# Editing a minibinder against a BlaI/MecI/CopY regulator

The target is a BlaI/MecI/CopY family transcriptional regulator from Bacillota.

Target sequence: MKFSKLTKRESEIMSILWNTDSEMSAIDIMNASDGISLNTIQQTLQKLLKLNFIHISGVGMHKKSLTRLFRPSVDEADYISAFISKSAFAKLASNFIKQVNNEEALEELSELIVRKREELKD

Starting minibinder: MLSEEEIRRRAERLGAEIIRAFLESPGGESIIDIDDIDFSEYDLSPDEQELILDWIREYLESQ

Predicted starting complex, target first:
């Protein structure tokens, strides 16, 4: 799947959203940012909505204001994968496997590899 | 004269409609002051407006 390449500001906001497990308001994103103004965040969120990188996931309240809450619509892995070379991707996967300490994660990856090798024999 | 139950159900319906409109409005304000909500199109008394606002506050606090 092809994606629009994000600007620096768009990437900063997406990174906050991808690293947070909950829905976030513009105020939440501002508070998680390193000094980005609320106006800039609101402007960037409108661009990200138009790009279909995020969606409105709910409604919240901050003091006396209703706020929209946002979540990503695009997975970080899918976005990053769209812009890296095959060799860079293979190196990243190798590095991840070398560093993982979770047997459940390794077992899941092993099953994917076995399944893929079987598909290639057809 | 509307019963208390009928008044409450109307406030809940209109409160939900206001939230939905806020989430779906063209031009996409991400933050709106609850005191700036425009009730004029609904022909509501001040008491009815306050019931709707109370419902909205209570709904959002329960989340």
């Amino acid at each position: 799947m092809k994606f629009s390449k994000l600007t620096k500001r768009e990437s900063e906001i997406m990174s906050i959203l991808w690293n947070t497990d909950s829905e976030m308001s513009a105020i939440d994103i501002m508070n998680a940012s390193d000094g980005i103004s609320l106006n800039t965040i609101q402007q960037t969120l409108q661009k990200l909505l138009k790009l279909n990188f995020i969606h409105i996931s709910g409604v919240g309240m901050h003091k006396k204001s209703l706020t929209r809450l946002f979540r990503p619509s695009v997975d970080e892995a899918d976005y990053i994968s769209a812009f890296i070379s095959k060799s860079a991707f293979a190196k990243l996967a190798s590095n991840f496997i070398k560093q993982v300490n979770n047997e459940e994660a390794l077992e899941e990856l092993s099953e994917l590899i076995v399944r893929k090798r079987e598909e290639l024999k057809d | 004269m509307l019963s208390e139950e009928e008044i409450r159900r109307r406030a809940e319906r209109l409160g939900a409609e206001i939230i939905r409109a806020f989430l779906e409005s063209p031009g996409g304000e991400s933050i709106i002051d609850i005191d700036d909500i425009d009730f004029s199109e609904y022909d509501l008394s001040p008491d009815e407006q306050e019931l709707i606002l109370d419902w909205i506050r209570e709904y959002l606090e329960s989340q």

Every structure and binding outcome here is a computer prediction, not a measurement.

## 1. Asp33Lys + Ile56Met

Predicted binding strength for the Asp33Lys + Ile56Met candidate is lower than for the starting design, which remains the incumbent. Position 33, on the binder's strand, only grazes the target's Lys64 and Ser65 with either side chain. In the binder's second helix, Ile56 brushes target Met61 and Leu66, while Met56 finds no lasting contact.

Binder Leu23 gains packing on target Gly58, and binder Ile34 on target Met61, but that is not enough. A positive charge near Lys64 may be unwelcome, or methionine may fit the helix's surroundings less well; the pair cannot tell us which.

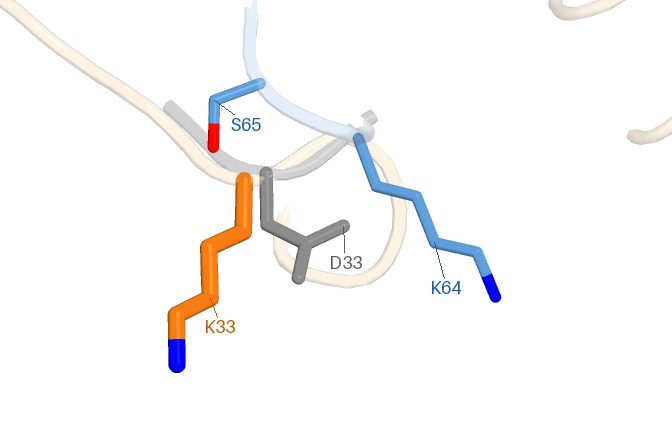
Asp33Lys, with the old side chain in gray, the new one in orange, and target Lys64 and Ser65 in blue. In every panel, a dashed line is a polar contact in that particular model; the description keeps to bonds found in a majority of the models.

## 2. Asp33Ala + Leu60Asn

The call for Asp33Ala + Leu60Asn is that predicted binding is down. Ala33 sits as lightly against the target as aspartate does. The larger change is in the binder's second helix, where Leu60 rests on target Val59 and Met61, and Asn60 keeps only Met61.

A polar amide is a poor partner for those greasy side chains, which plausibly explains the loss. New packing by binder Ile34 on target Met61 and binder Ile56 on target Leu66 does not make up for it.

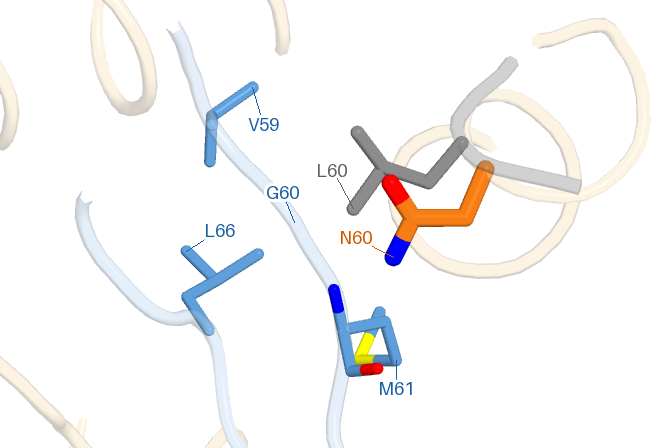
Leu60Asn beside target Val59, Gly60, Met61 and Leu66.

## 3. Gly28Ala

Gly28Ala weakens modelled affinity for the target. In the binder loop leading to the strand, Gly28 hydrogen bonds through its backbone to target Gln46 and Arg68. Ala28 retains only the bond to Arg68. Glycine can adopt backbone angles and fit spaces that other residues cannot, so even an added methyl group may disturb this loop.

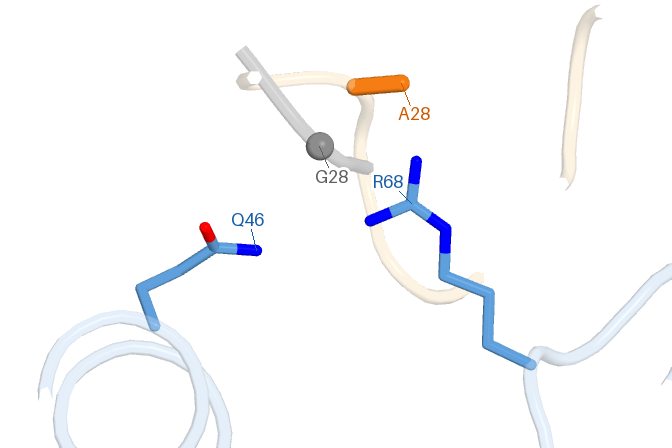
Gly28Ala with target Gln46 and Arg68.

## 4. Asp33Ala

On its own, Asp33Ala comes back flat for predicted affinity, and the incumbent stays. Both side chains skim target Lys64 and Ser65, and binder Ile34 again picks up target Met61. The negative charge at position 33 therefore seems dispensable, which points to Leu60Asn as the likely cause of the loss in candidate 2.

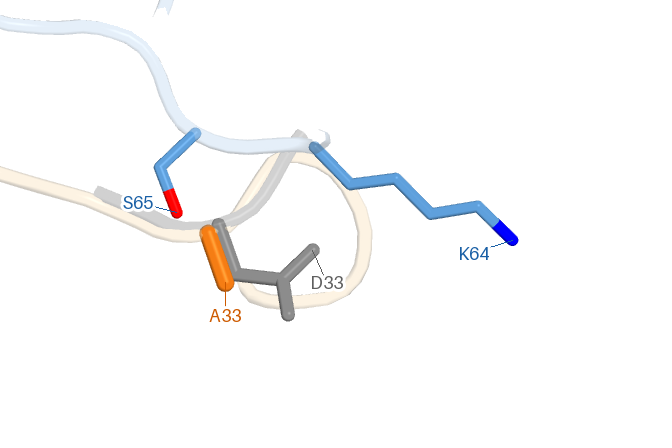
Asp33Ala next to target Lys64 and Ser65.

## 5. Asp33Pro

Were the binder to take on Asp33Pro, the expected result would be an improvement in binding, so this candidate becomes the incumbent. The contacts do not explain the gain: Pro33 has the same faint contact with target Lys64 and Ser65.

Its neighbors offer a clue. Binder residues 32 and 34 form backbone-to-backbone hydrogen bonds with target Leu66 and Lys64, respectively. Proline's ring restricts the backbone between them and may hold it ready to pair, something alanine would not do.

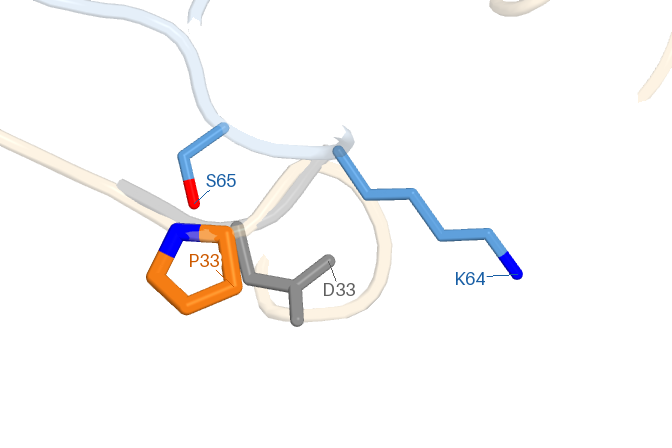
Asp33Pro next to target Lys64 and Ser65.

## 6. Ile34Leu + Tyr59Phe

Ile34Leu + Tyr59Phe, applied to the Pro33 design, yields a binder predicted to be tighter, and both edits carry forward. Just past the binder's strand, Ile34 leans on target Lys64. Leu34 preserves the backbone hydrogen bond to that residue and settles against target Met61 and Leu66.

Leucine branches farther from the backbone than isoleucine, which may suit this hydrophobic patch. Binder position 59, in the second helix, has no persistent target contact as tyrosine or phenylalanine. Leu34 offers the more visible explanation, but neither edit is tested alone.

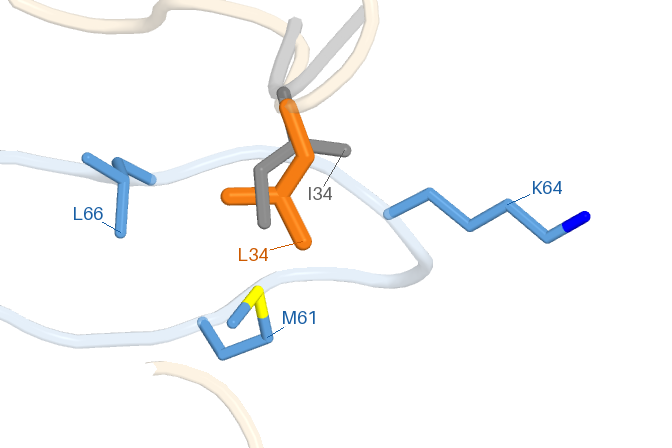
Ile34Leu among target Met61, Lys64 and Leu66.

## 7. Leu34Val + Leu60Trp

Computed binding strength for Leu34Val + Leu60Trp is far lower than for the incumbent. Before the edits, binder Leu34 covers target Met61 and Leu66, while binder Leu60 covers Val59 and Met61. Afterward, the binder cannot be placed reliably on the target, so there are no new contacts to read.

Valine shortens one side chain and tryptophan greatly enlarges the other. A gap, crowding or both around Met61 could be responsible.

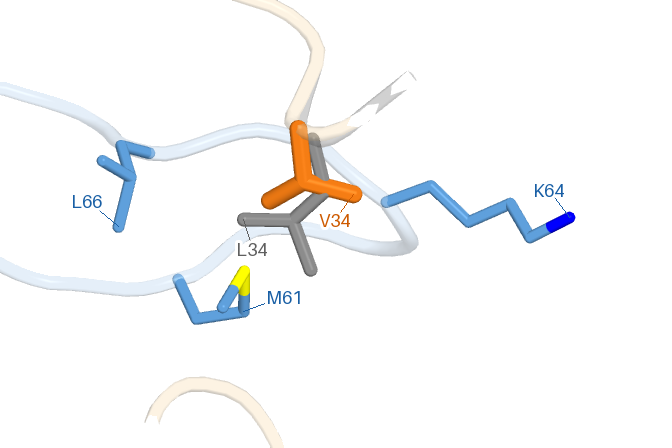
Leu34Val with target Met61, Lys64 and Leu66.

## 8. Phe22Ile + Arg57Ala

For Phe22Ile + Arg57Ala, the prediction is that binding goes down. Phe22, in the binder's first helix, spreads across target Val59, Leu66, Thr67 and Arg68. Ile22 keeps the backbone hydrogen bond to Arg68 but packs against only Val59 and Leu66, and binder Ser30 also loses its packing on Arg68.

In the binder's second helix, Ala57 gives up Arg57's glancing contact with target Met61. The smaller footprint at position 22 looks the likelier cost, though either edit could contribute.

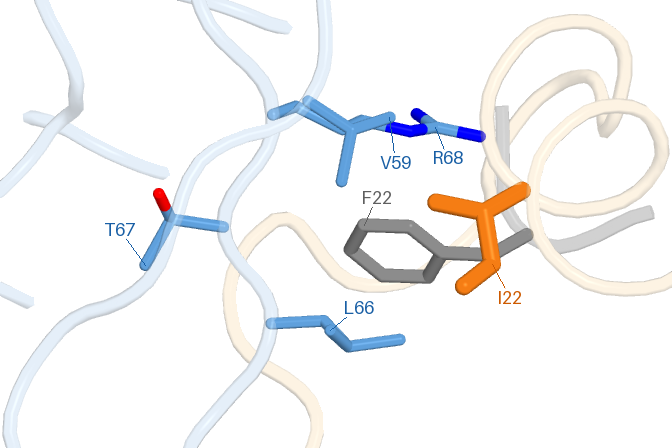
Phe22Ile against target Val59, Leu66, Thr67 and Arg68.

## 9. Leu23Lys + Ile32Leu

Leu23Lys + Ile32Leu improves predicted affinity, and both edits join the incumbent. In the binder's first helix, Leu23 lies on target Gly58 and Val59. Lys23 holds both and extends to target Ile56. Although lysine ends in a charge, its long hydrocarbon stem can cover a nonpolar surface while the tip stays in water.

On the binder's strand, Leu32 reproduces Ile32's packing and backbone pairing with target Leu66. The longer reach of Lys23 may account for the gain, but a subtler contribution from Leu32 cannot be excluded.

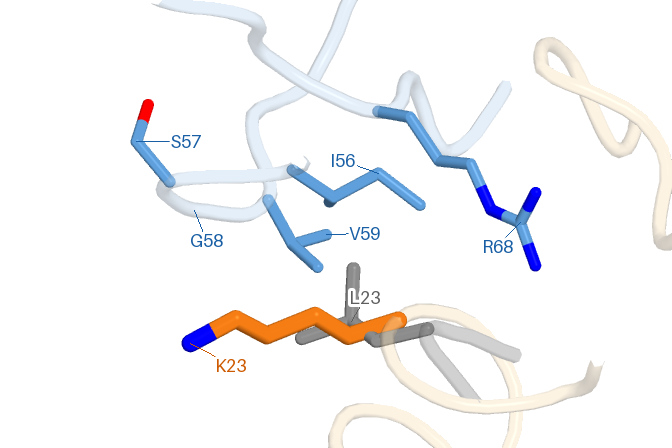
Leu23Lys with target Ile56, Ser57, Gly58, Val59 and Arg68.

## 10. Ser25Ala + Ser30Asp

The computed affinity of Ser25Ala + Ser30Asp reads about flat, so neither loop edit is kept. Binder position 25 bonds to target Arg68 through its backbone, which alanine does too. Asp30 keeps Ser30's backbone pairing with Arg68 and its packing on target Phe70, but loses the packing on Arg68 and a hydrogen bond to target Gln42.

Binder Gly28 also lets go of target Gln46. These polar contacts appear negotiable, so the missing Gln46 bond may not be the whole story behind Gly28Ala.

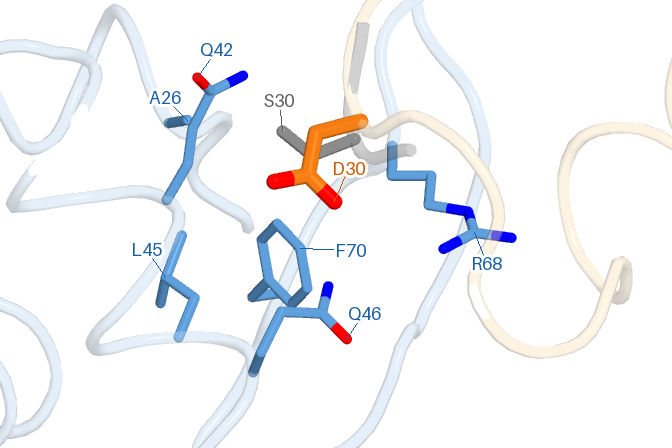
Ser30Asp amid target residues including Gln42, Gln46, Arg68 and Phe70.

## 11. Phe22Gln + Arg57Pro

If the binder adopted Phe22Gln + Arg57Pro, the predicted result would be a loss of binding. Gln22 still meets target Val59, Leu66 and Arg68, but no longer Thr67. In the binder's loop, Gly28 loses its hydrogen bond to target Gln46, and Glu29 its bond to Arg68.

There are gains too, with binder Pro57 resting on target Met61 and binder Leu60 on target Gly60. They may be outweighed by putting a polar amide on a hydrophobic surface, by putting proline in a helix, or by both.

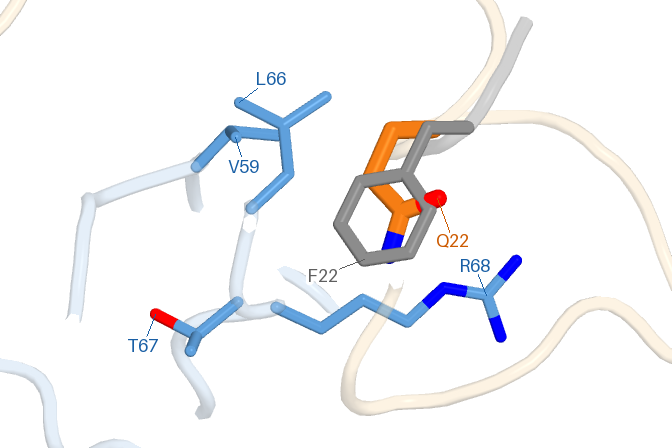
Phe22Gln against target Val59, Leu66, Thr67 and Arg68.

## 12. Glu24Asp + Glu29Gln

Modelled binding strength for Glu24Asp + Glu29Gln seems level with the incumbent, which stays in place. Position 24, in the binder's first helix, only brushes target Arg68 with either acid. Binder Gln29 retains Glu29's backbone hydrogen bond to Arg68, and binder Lys23 adds one of its own without evident benefit. Removing the charge at 29 probably costs little because the backbone makes the contact.

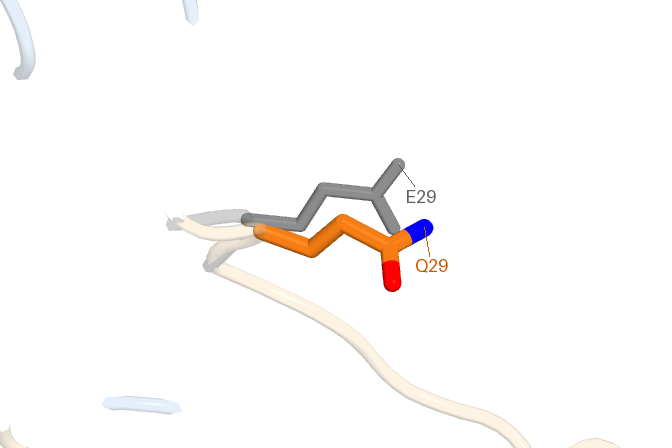
Glu29Gln, with no target residue near enough to draw.

## 13. Ser25Ala + Leu32Tyr

Applied to the incumbent, Ser25Ala + Leu32Tyr yields a binder predicted to be roughly equivalent, and it is not carried forward. Ala25 again preserves the backbone bond to target Arg68. Tyr32 still pairs with the backbone of target Leu66 but no longer packs against it, and binder Ser30 loses its packing on Arg68. This suggests that the strand pairing at position 32 matters more than the side chain's fit.

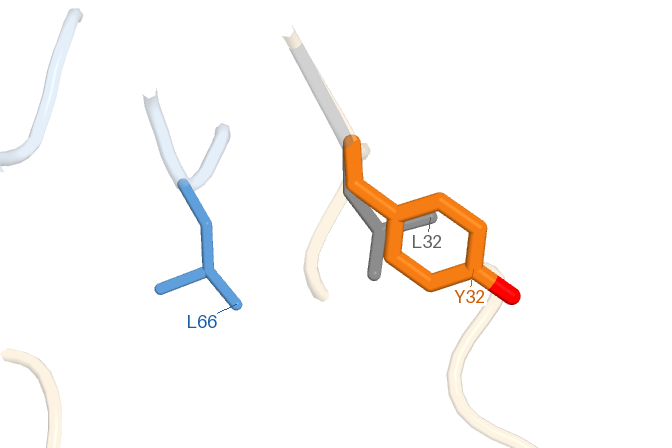
Leu32Tyr beside target Leu66.

## 14. Phe22Met + Gly28Thr

The call on Phe22Met + Gly28Thr is a drop in predicted binding. Flexible, hydrophobic Met22 reaches the same target residues as phenylalanine. Thr28, however, loses glycine's backbone hydrogen bonds to target Gln46 and Arg68 and merely grazes the latter. Binder Lys23 also slips off target Val59.

Since Gly28Ala alone is unfavorable, a branched residue in this loop is the natural suspect. That does not clear methionine, which could touch the same residues less snugly.

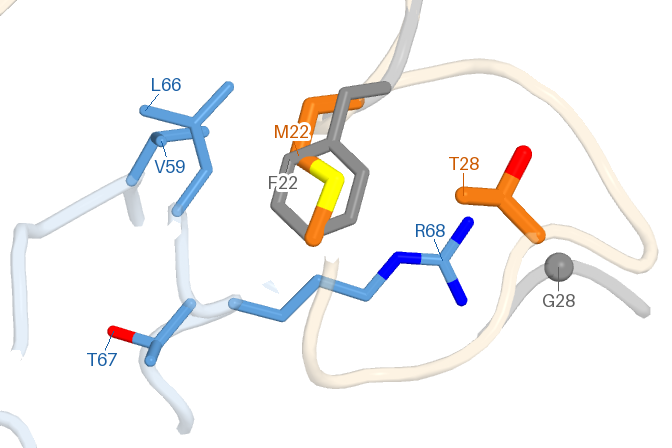
Phe22Met + Gly28Thr with target Val59, Leu66, Thr67 and Arg68.

## 15. Ile31Glu + Leu32Val

Ile31Glu + Leu32Val weakens computed affinity. From the binder's strand, Ile31 tucks against Ile27 and Leu38 in the target's helices. Glu31 leaves them for target His62, Ser65 and Thr67, hydrogen bonding to His62. Val32 keeps the backbone pairing with target Leu66 but loses the packing.

The binder's loop contacts shift as well. Gly28 and Glu29 lose their bonds to target Arg68 while Gly27 gains one, and Ser30 trades packing on Arg68 for a backbone bond to target Thr67. Binder Lys23 adds target Ser57. The new contacts probably fail to repay the lost hydrophobic ones.

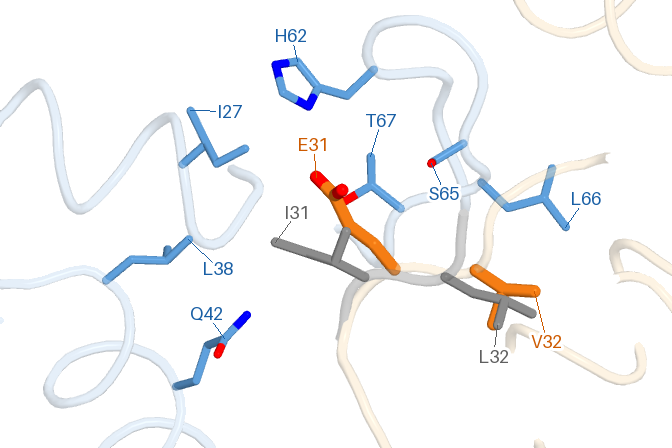
Ile31Glu + Leu32Val with target residues including Ile27, Leu38, His62 and Leu66.

## 16. Ser25Ala + Arg57Gly

Ser25Ala + Arg57Gly registers as about flat in predicted affinity, leaving the incumbent unchanged. Binder Ala25 maintains the backbone bond to target Arg68, and binder Gly57, like arginine, only skims target Met61. Neither original side chain seems essential, which strengthens the suspicion that Phe22Ile causes the loss in candidate 8.

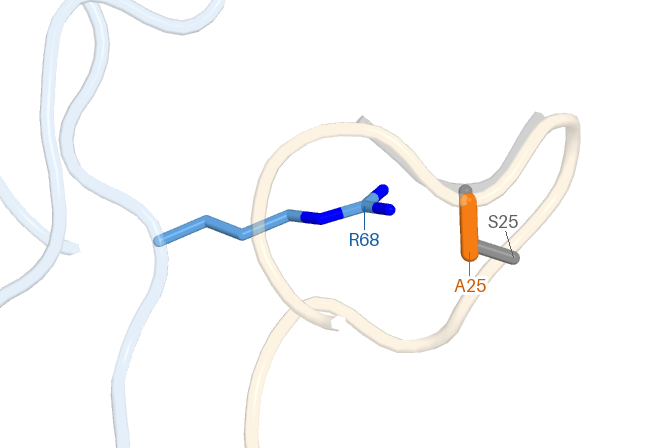
Ser25Ala beside target Arg68.

## What this target wants from a binder

The best design is candidate 9, carrying Leu23Lys + Ile32Leu + Asp33Pro + Ile34Leu + Tyr59Phe. It is predicted to bind far better than the starting design, and its interface is modelled with confidence.

Final sequence: MLSEEEIRRRAERLGAEIIRAFKESPGGESILPLDDIDFSEYDLSPDEQELILDWIREFLESQ

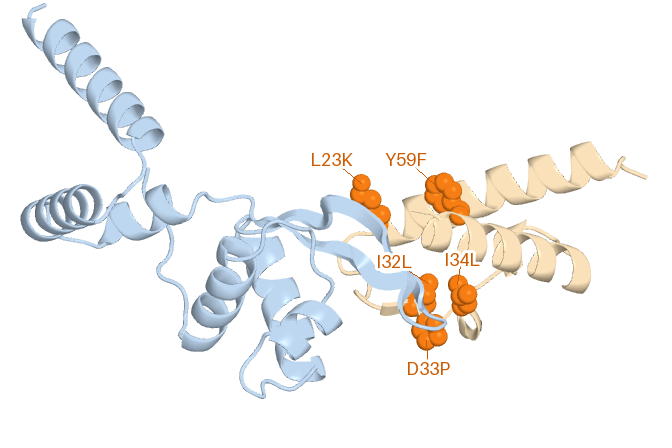
The final complex, with the target in pale blue, the binder in pale orange, and side chains that differ from the start as orange spheres.

The predictions favor a binder whose backbone at positions 30, 32 and 34 pairs with target Arg68, Leu66 and Lys64. Proline at binder position 33 is the one gain traced to a single edit, perhaps through stiffening that stretch. Glycine is preferred at 28, in the loop that bonds to Arg68.

Around that pairing, they favor well-fitted nonpolar contact, though this evidence comes from paired edits. The binder offers a broad hydrophobic ring at 22 for target Val59 and Leu66 through Arg68, isoleucine at 31 for target Ile27 and Leu38, and leucines at 34 and 60 around target Met61. A long side chain at 23 reaches target Ile56, while binder Ile19, never edited, also rests on Val59.

Binder positions 24, 25, 29, 30, 32 and 57 each tolerate some change. The predictions argue against adding a side chain at 28, a smaller or polar residue at 22, a negative charge at 31, a polar residue at 60, and shrinking 34 while enlarging 60.